The target was a bacterial LexA family transcriptional regulator, or possibly a single domain of it.

Target sequence: MTVKSRGRRPENEITEPQRKTLNEIRLFLNERGFPPTIKELSAILGISHSSAHDQVSQLVRKGYMKREPRKARSLAITEKARDL

Starting nanobody, numbered sequentially along the chain: QVQLQESGGGLVQAGGSLRLSCAASGTTIRGRLMGWYRQAPGKERELVAGIDGDSSTYYADSVKGRFTISRDNAKNTVYLQMNSLKPEDTAVYYCAVDRGPAAVPRRSPFYWGQGTQVTVSS

Predicted structure:
């Protein structure tokens, strides 16, 4: 029997907002053939630009996405995200 | 209402060049994400090139270095310069304009043109 504490999340565990963000990026890629900008993503998610930036930054930090610095539309989904 | 008309397609020998044009009416292209897509017989439509409102570009790996997308906001037109054409570039080429960042998809994210045939012979 697994007893799960509701308070603490493992540091690398993806949050629900981060999962939604990843899924919208995946959908955008599938539909258009290139990744979204942060501005486009914030509009899709209905959140602020800074919130979208934070979500993407966490996905990159946690290894679910890669980004080339100072290159437009450089977001890529990594192998780690394939199981999500 | 919104109409996209492609032109400039045709038959060309391998190694040759073509310039496609896409004239928009019923909307301004200024500030909009636009793209060229292609569909070969029996294949899914695929991205060729995209350009955003800041004129930043994106290219499929298969065309990078050979094709150039550009825009002329005053003429409400987007272009695709295709150089060093190969038989595998044979397809119907479609112009697309994004409906807007907040209008991303419930159906298609794009308004689409009717397409123009490009045929590259050996």
């Amino acid at each position: 029997m697994t007893v799960k504490s509701r308070g603490r999340r493992p540091e690398n565990e993806i949050t629900e907002p981060q999962r939604k963000t990843l899924n919208e990026i995946r959908l955008f890629l599938n539909e258009r053939g290139f990744p979204p900008t942060i501005k486009e993503l914030s509009a899709i998610l209905g959140i602020s630009h800074s919130s979208a930036h934070d979500q993407v930054s966490q996905l990159v930090r946690k290894g679910y996405m890669k980004r080339e610095p100072r290159k437009a539309r450089s977001l890529a989904i990594t192998e780690k995200a394939r199981d999500l | 209402q919104v109409q996209l008309q492609e032109s400039g397609g045709g038959l060309v020998q391998a190694g040759g060049s073509l310039r496609l044009s896409c004239a928009a009416s019923g909307t301004t292209i200024r500030g909009r994400l636009m793209g060229w897509y292609r569909q070969a017989p029996g294949k899914e439509r695929e991205l060729v090139a995209g350009i955003d409102g800041d004129s930043s570009t994106y290219y499929a790996d298969s065309v990078k270095g050979r094709f150039t997308i550009s825009r002329d906001n005053a003429k409400n037109t987007v272009y695709l310069q295709m150089n060093s054409l190969k038989p595998e570039d044979t397809a119907v080429y479609y112009c697309a304009v994004d409906r807007g960042p907040a209008a991303v998809p419930r159906r298609s994210p794009f308004y689409w043109g009717q397409g123009t045939q490009v045929t590259v012979s050996s």

No experiment underlies the structures or binding outcomes described here; all were computed predictions.

With the nanobody's aspartate 52 changed to leucine in CDR2, predicted affinity fell. The replacement exchanged a negative charge for a hydrophobic branch, but neither the variant nor the starting template could be placed reliably on the target, so no contact explained the decline.

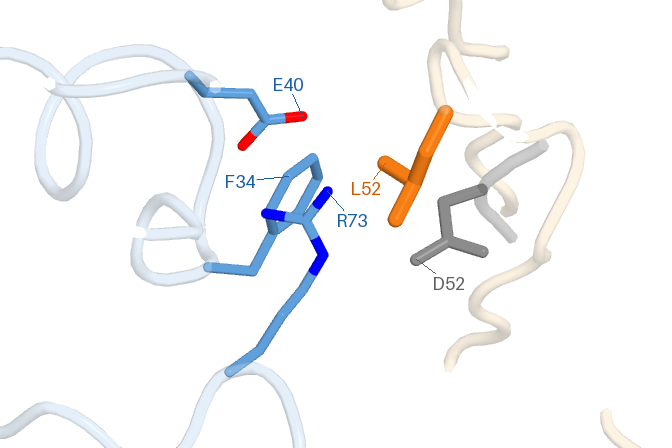
Aspartate 52 to leucine near target Phe34, Glu40 and Arg73, with the old side chain gray, the new one orange and target residues blue. In every panel, a dashed line is a polar contact in that particular model; only those that persist from model to model count as bonds in the text.

For aspartate 52 to tyrosine, tyrosine 58 to asparagine and proline 109 to glycine, modelling indicated impaired binding. These moved an aromatic ring within CDR2 and made CDR3 more flexible, without yielding a dependable binding position.

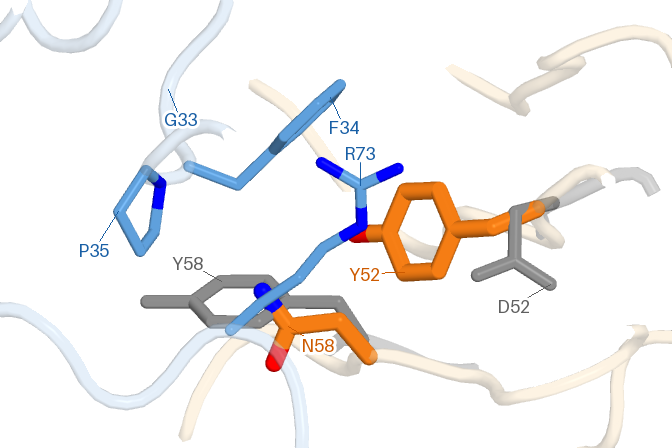
Aspartate 52 to tyrosine and tyrosine 58 to asparagine, with target Phe34 and Arg73.

A variant combining leucine 33 to lysine, aspartate 52 to asparagine and phenylalanine 110 to tryptophan performed worse than the template in prediction. It altered all three CDRs and raised the net charge, but its placement remained uncertain.

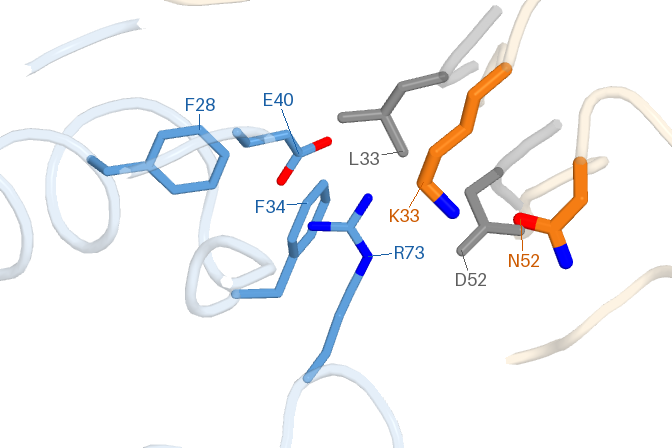
Leucine 33 to lysine and aspartate 52 to asparagine, with target Phe28, Phe34, Glu40 and Arg73.

After aspartate 52 to tyrosine, tyrosine 58 to leucine and phenylalanine 110 to isoleucine, expected affinity decreased. Two aromatic side chains became aliphatic and an acid became aromatic, again with no trustworthy contacts to interpret.

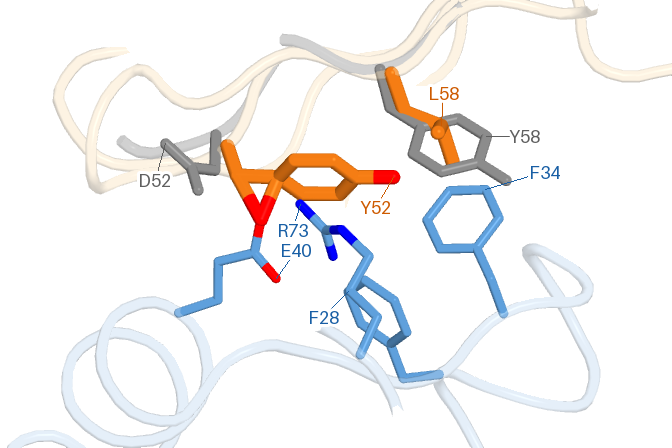
Aspartate 52 to tyrosine and tyrosine 58 to leucine, with target Phe28, Phe34, Glu40 and Arg73.

The computed result of aspartate 52 to glutamate, proline 101 to isoleucine and phenylalanine 110 to aspartate was weaker binding. The CDR2 charge was preserved on a longer side chain while CDR3 changed at two sites, and the interface stayed unresolved.

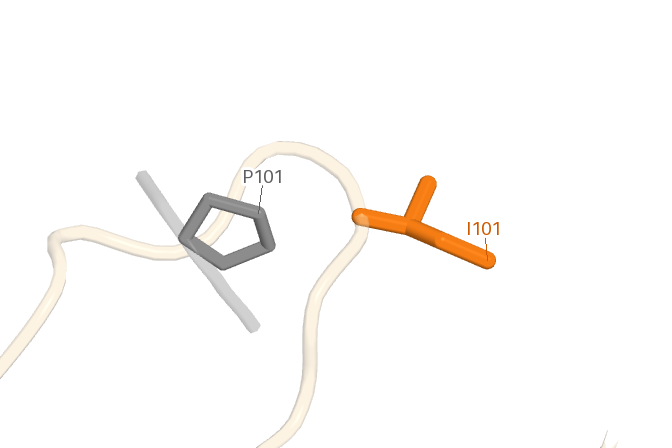
Proline 101 to isoleucine, with no target residue close enough to draw.

The variant bearing aspartate 52 to asparagine, valine 104 to tyrosine and phenylalanine 110 to valine was predicted to fall short of the template. Neutralizing the acid and relocating aromatic bulk within CDR3 produced no settled complex.

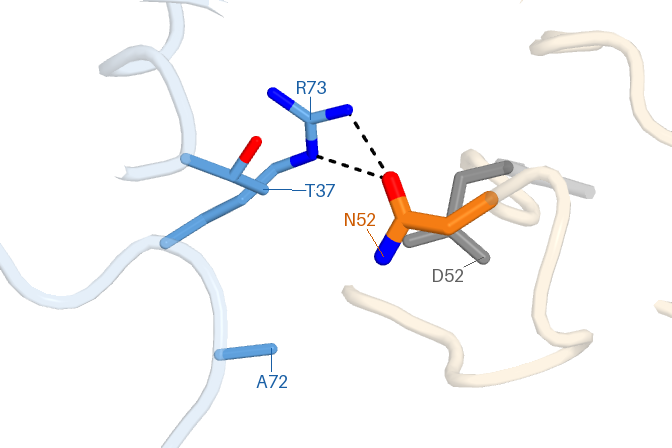
Aspartate 52 to asparagine, with target Thr37, Ala72 and Arg73.

With aspartate 52 to tyrosine alone, predicted affinity dropped. A large ring was thus unfavorable here even without accompanying replacements, although the uncertain placement left the reason open.

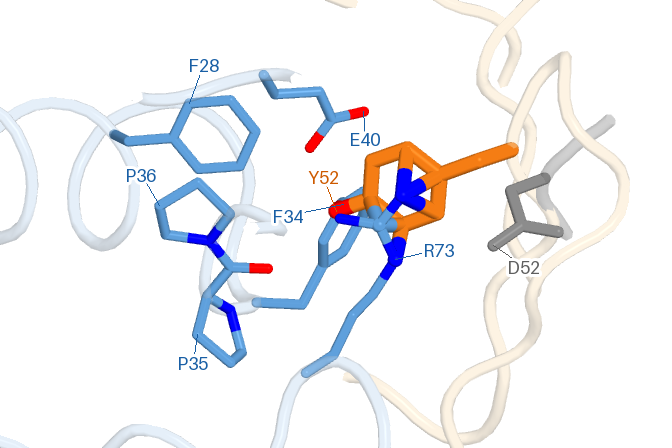
Aspartate 52 to tyrosine, with target Phe28, Phe34, Glu40 and Arg73.

For leucine 33 to glutamate, the model gave poorer binding. A hydrophobic CDR1 side chain became charged, and no reliable contacts emerged to account for the loss.

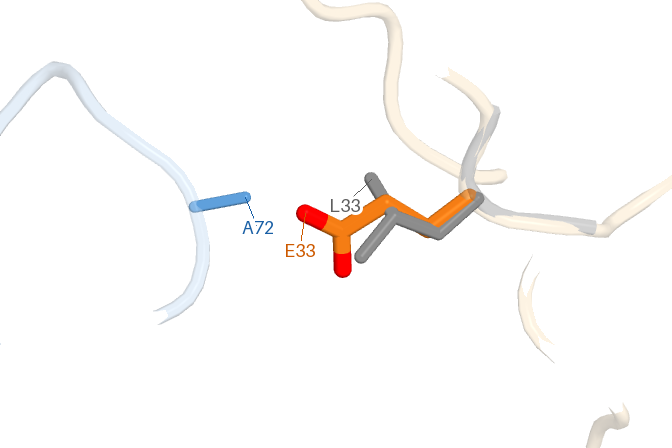
Leucine 33 to glutamate, with target Ala72.

Together, tyrosine 58 to threonine, aspartate 98 to leucine and phenylalanine 110 to lysine fared worse than the template in the calculations. Two rings were removed and CDR3 became more positive. The binding position was still undefined, and the starting sequence remained the template.

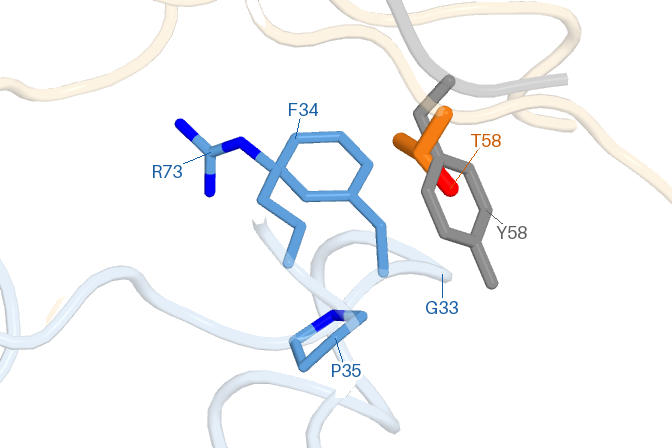
Tyrosine 58 to threonine, with target Gly33, Phe34, Pro35 and Arg73.

With tyrosine 58 changed to phenylalanine, predicted affinity rose sharply. The nanobody now adopted a well-defined position, with its Phe58 in CDR2 resting against target Phe34 and Arg73. A phenyl ring can lie against both another ring and an arginine side chain. Since only a hydroxyl had been removed, that polar group was probably difficult to accommodate in this loop-lined patch. The variant became the template.

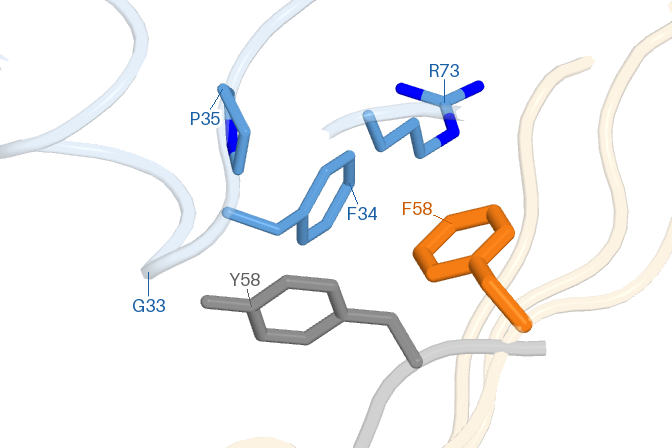
Tyrosine 58 to phenylalanine, with target Gly33, Phe34, Pro35 and Arg73.

Modelling of alanine 102 to isoleucine indicated essentially unaltered binding. The CDR3 alanine had made no consistent contact, and the isoleucine only grazed target Ile44. The added hydrophobic bulk apparently buried too little surface to matter, and it was not retained.

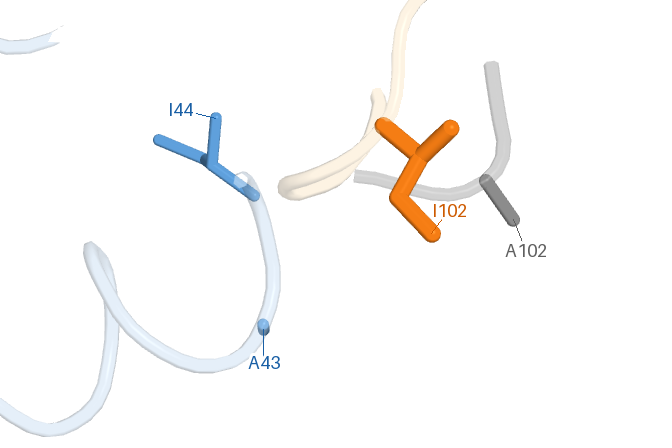
Alanine 102 to isoleucine, with target Ala43 and Ile44.

The combination of phenylalanine 58 to tyrosine, aspartate 98 to glutamate and proline 109 to aspartate performed far worse than the template in prediction, and the defined binding position disappeared. In the template, Asp98 had formed a salt bridge with target Arg32, while Pro109 lay against target Glu31 and Arg32. Restoring the hydroxyl at position 58 reversed the earlier gain and may have sufficed, but a longer acid at 98 or a new acid beside target Glu31 could also have contributed.

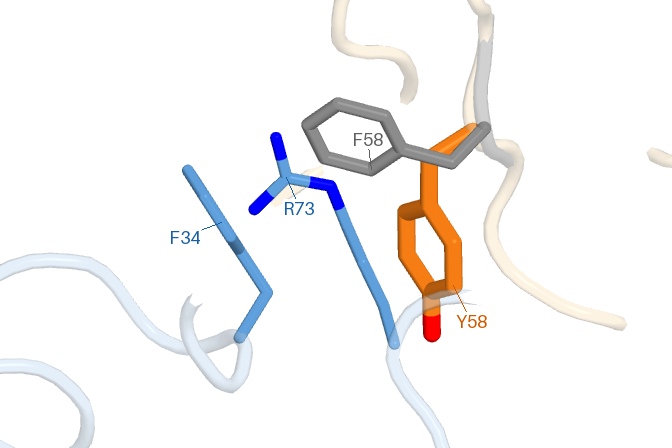
Phenylalanine 58 to tyrosine, with target Phe34 and Arg73.

After leucine 33 to methionine, aspartate 98 to serine and phenylalanine 110 to tryptophan, expected affinity fell steeply. Methionine preserved the leucine's contact with target Phe34, and tryptophan kept the phenylalanine's contact with target Arg32 while also reaching Phe34. Serine, however, lost the salt bridge to Arg32, and the nanobody's unchanged Pro109 came away from target Glu31 and Arg32. Disruption around this arginine plausibly outweighed the added aromatic contact, though no replacement was isolated.

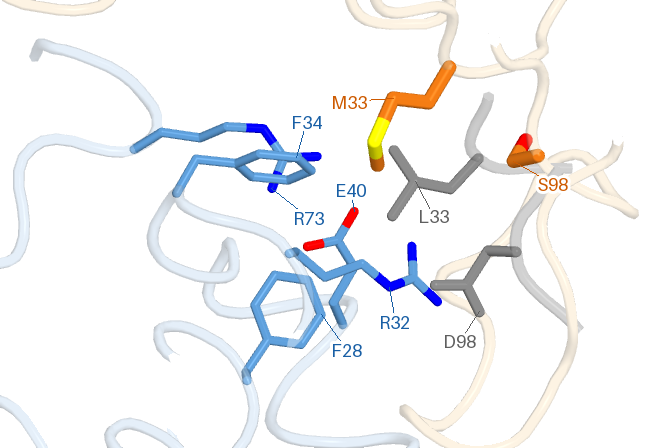
Leucine 33 to methionine and aspartate 98 to serine, with target Arg32 and Phe34.

For leucine 33 to lysine, arginine 107 to alanine and proline 109 to phenylalanine, computed binding was severely impaired, with no reliable placement. The nanobody's Leu33 had lain against target Phe34, Pro109 against target Glu31 and Arg32, and Arg107 had only brushed target Leu27 and Glu31. A charge at a hydrophobic contact and a bulky substitute for the compact proline were both plausible liabilities.

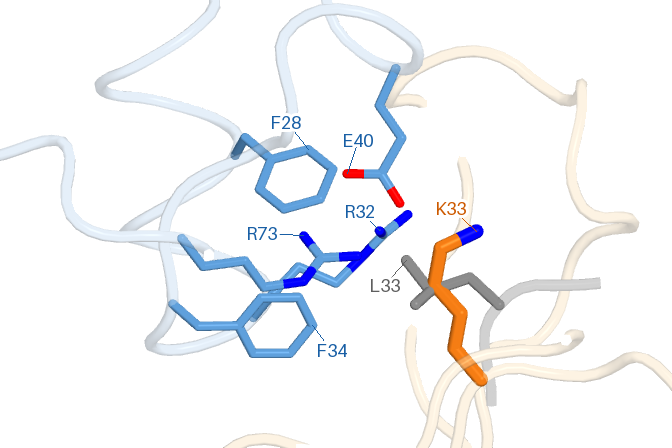
Leucine 33 to lysine, with target Phe28, Arg32 and Phe34.

A variant with leucine 33 to phenylalanine, aspartate 52 to asparagine and aspartate 98 to glycine was predicted to lie far below the template and lost its defined position. The nanobody's Asp52 had formed a salt bridge with target Arg73, despite sitting near the like-charged target Glu40. The variant therefore removed the acidic partners of both Arg73 and Arg32, while enlarging the side chain that met target Phe34. Any of these could have hurt.

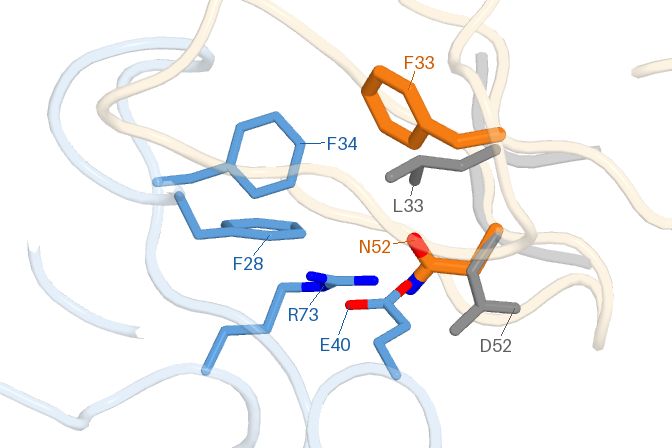
Leucine 33 to phenylalanine and aspartate 52 to asparagine, with target Phe34, Glu40 and Arg73.

With serine 56 to aspartate, proline 101 to lysine and valine 104 to threonine, predicted affinity increased. The CDR3 proline had lightly touched target Ala43 and Ile44, the other two original residues had no persistent contact, and none of the new residues made one. Contacts thus did not explain the gain, which may have involved loop conformation. All three replacements entered the template.

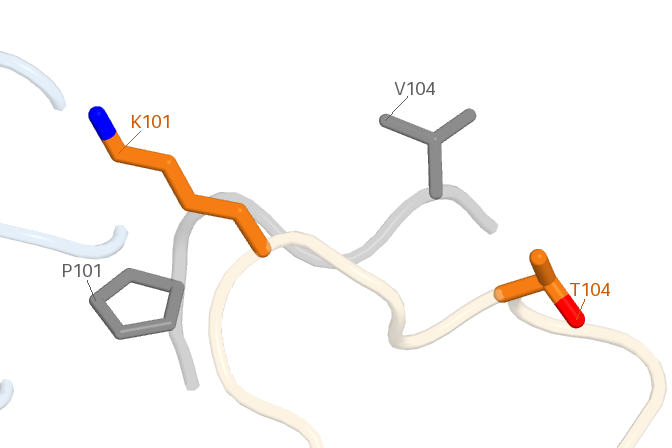
Proline 101 to lysine and valine 104 to threonine, with no target residue close enough to draw.

The model gave much weaker binding for aspartate 52 to asparagine, phenylalanine 58 to serine and phenylalanine 110 to isoleucine, and no dependable complex. Target Arg73 lost both its acidic partner and the ring it shared with target Phe34, while the ring against target Arg32 became aliphatic. Several supports were presumably weakened at once.

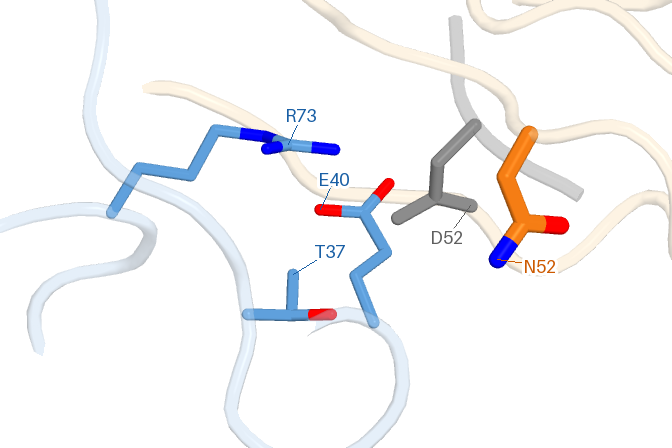
Aspartate 52 to asparagine, with target Thr37, Glu40 and Arg73.

The variant carrying leucine 33 to isoleucine, phenylalanine 58 to aspartate and proline 109 to histidine did far worse than the template in prediction and could not be placed reliably. Both altered contacts with target Phe34 changed shape, and the one at position 58 became charged. Although aspartate might in principle pair with target Arg73, it could not supply the ring's nonpolar surface. Histidine may also have fitted poorly where proline had met target Glu31 and Arg32.

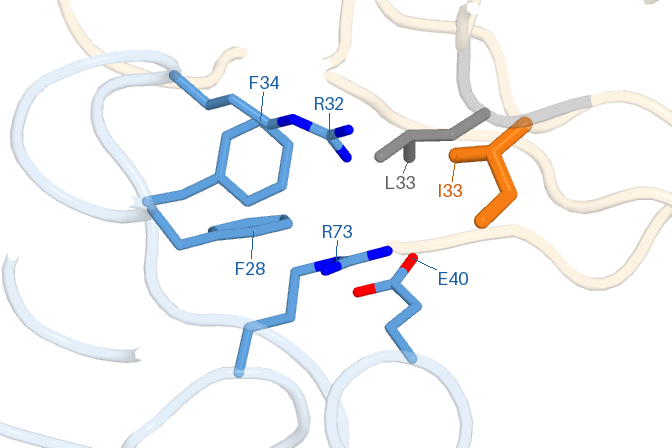
Leucine 33 to isoleucine, with target Phe28, Arg32 and Phe34.

Following methionine 34 to serine, glycine 100 to threonine and proline 105 to serine, expected affinity rose. Positions 34 in CDR1 and 100 in CDR3 made no lasting target contact before or after. Ser105, unlike the proline, hydrogen-bonded through its backbone to target Arg32. Unchanged CDR3 residues also gained contacts: Ala103 met target Glu40, Arg107 settled against target Leu27, and the Ser108 backbone hydrogen-bonded to target Glu31. This suggested a better-seated loop, although the credit could not be divided among the replacements. All three were kept.

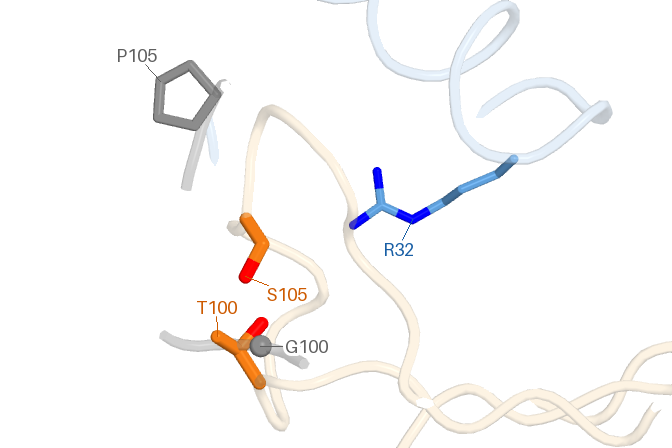
Proline 105 to serine and glycine 100 to threonine, with target Arg32.

This variant was the best overall, with a confidently modelled interface and far better predicted binding than the start. It carried Ser34, Asp56, Phe58, Thr100, Lys101, Thr104 and Ser105.

Final sequence: QVQLQESGGGLVQAGGSLRLSCAASGTTIRGRLSGWYRQAPGKERELVAGIDGDSDTFYADSVKGRFTISRDNAKNTVYLQMNSLKPEDTAVYYCAVDRTKAATSRRSPFYWGQGTQVTVSS

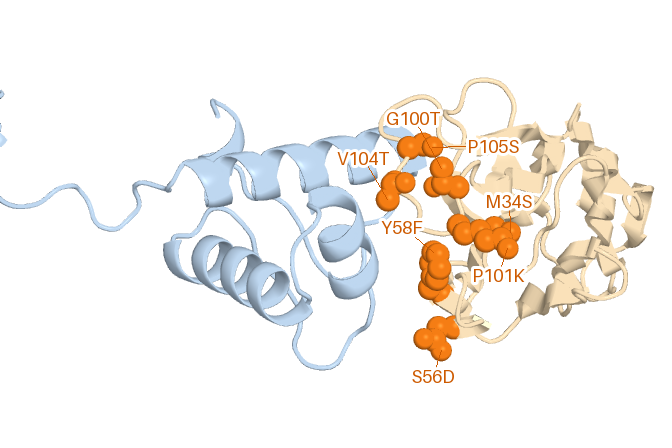
The final complex, with the target pale blue, the nanobody pale orange and side chains differing from the start as orange spheres.

The predictions favored a binder that covered target Phe34 with nonpolar side chains, supplied by Leu33, framework Leu47 and Phe58. Phenylalanine rather than tyrosine at 58 was the only gain traced to a single replacement. They also favored pairing each of two target arginines with an acid and a ring: Asp52 and Phe58 for Arg73, and Asp98 and Phe110 for Arg32. Target Arg32 was further held by the nanobody's framework Tyr37, Pro109 and the backbones of Ala103 and Ser105. Around this core, binder Asp54 paired with target Lys39, Arg106 and Arg107 paired with target Glu24 and Glu31 respectively while lying against target Leu27, and Thr104 met target Ala43 and Ile44.

The models disfavored a hydroxyl on the ring at binder position 58, an acid at 33 and a hydrophobic or aromatic residue at 52, while extra bulk at 102 offered no clear benefit. Every variant altering 98, 109 or 110 also fared worse, though always alongside other replacements. The predicted gains came from preserving these anchors, keeping a plain phenyl ring at 58 and altering largely noncontacting loop positions.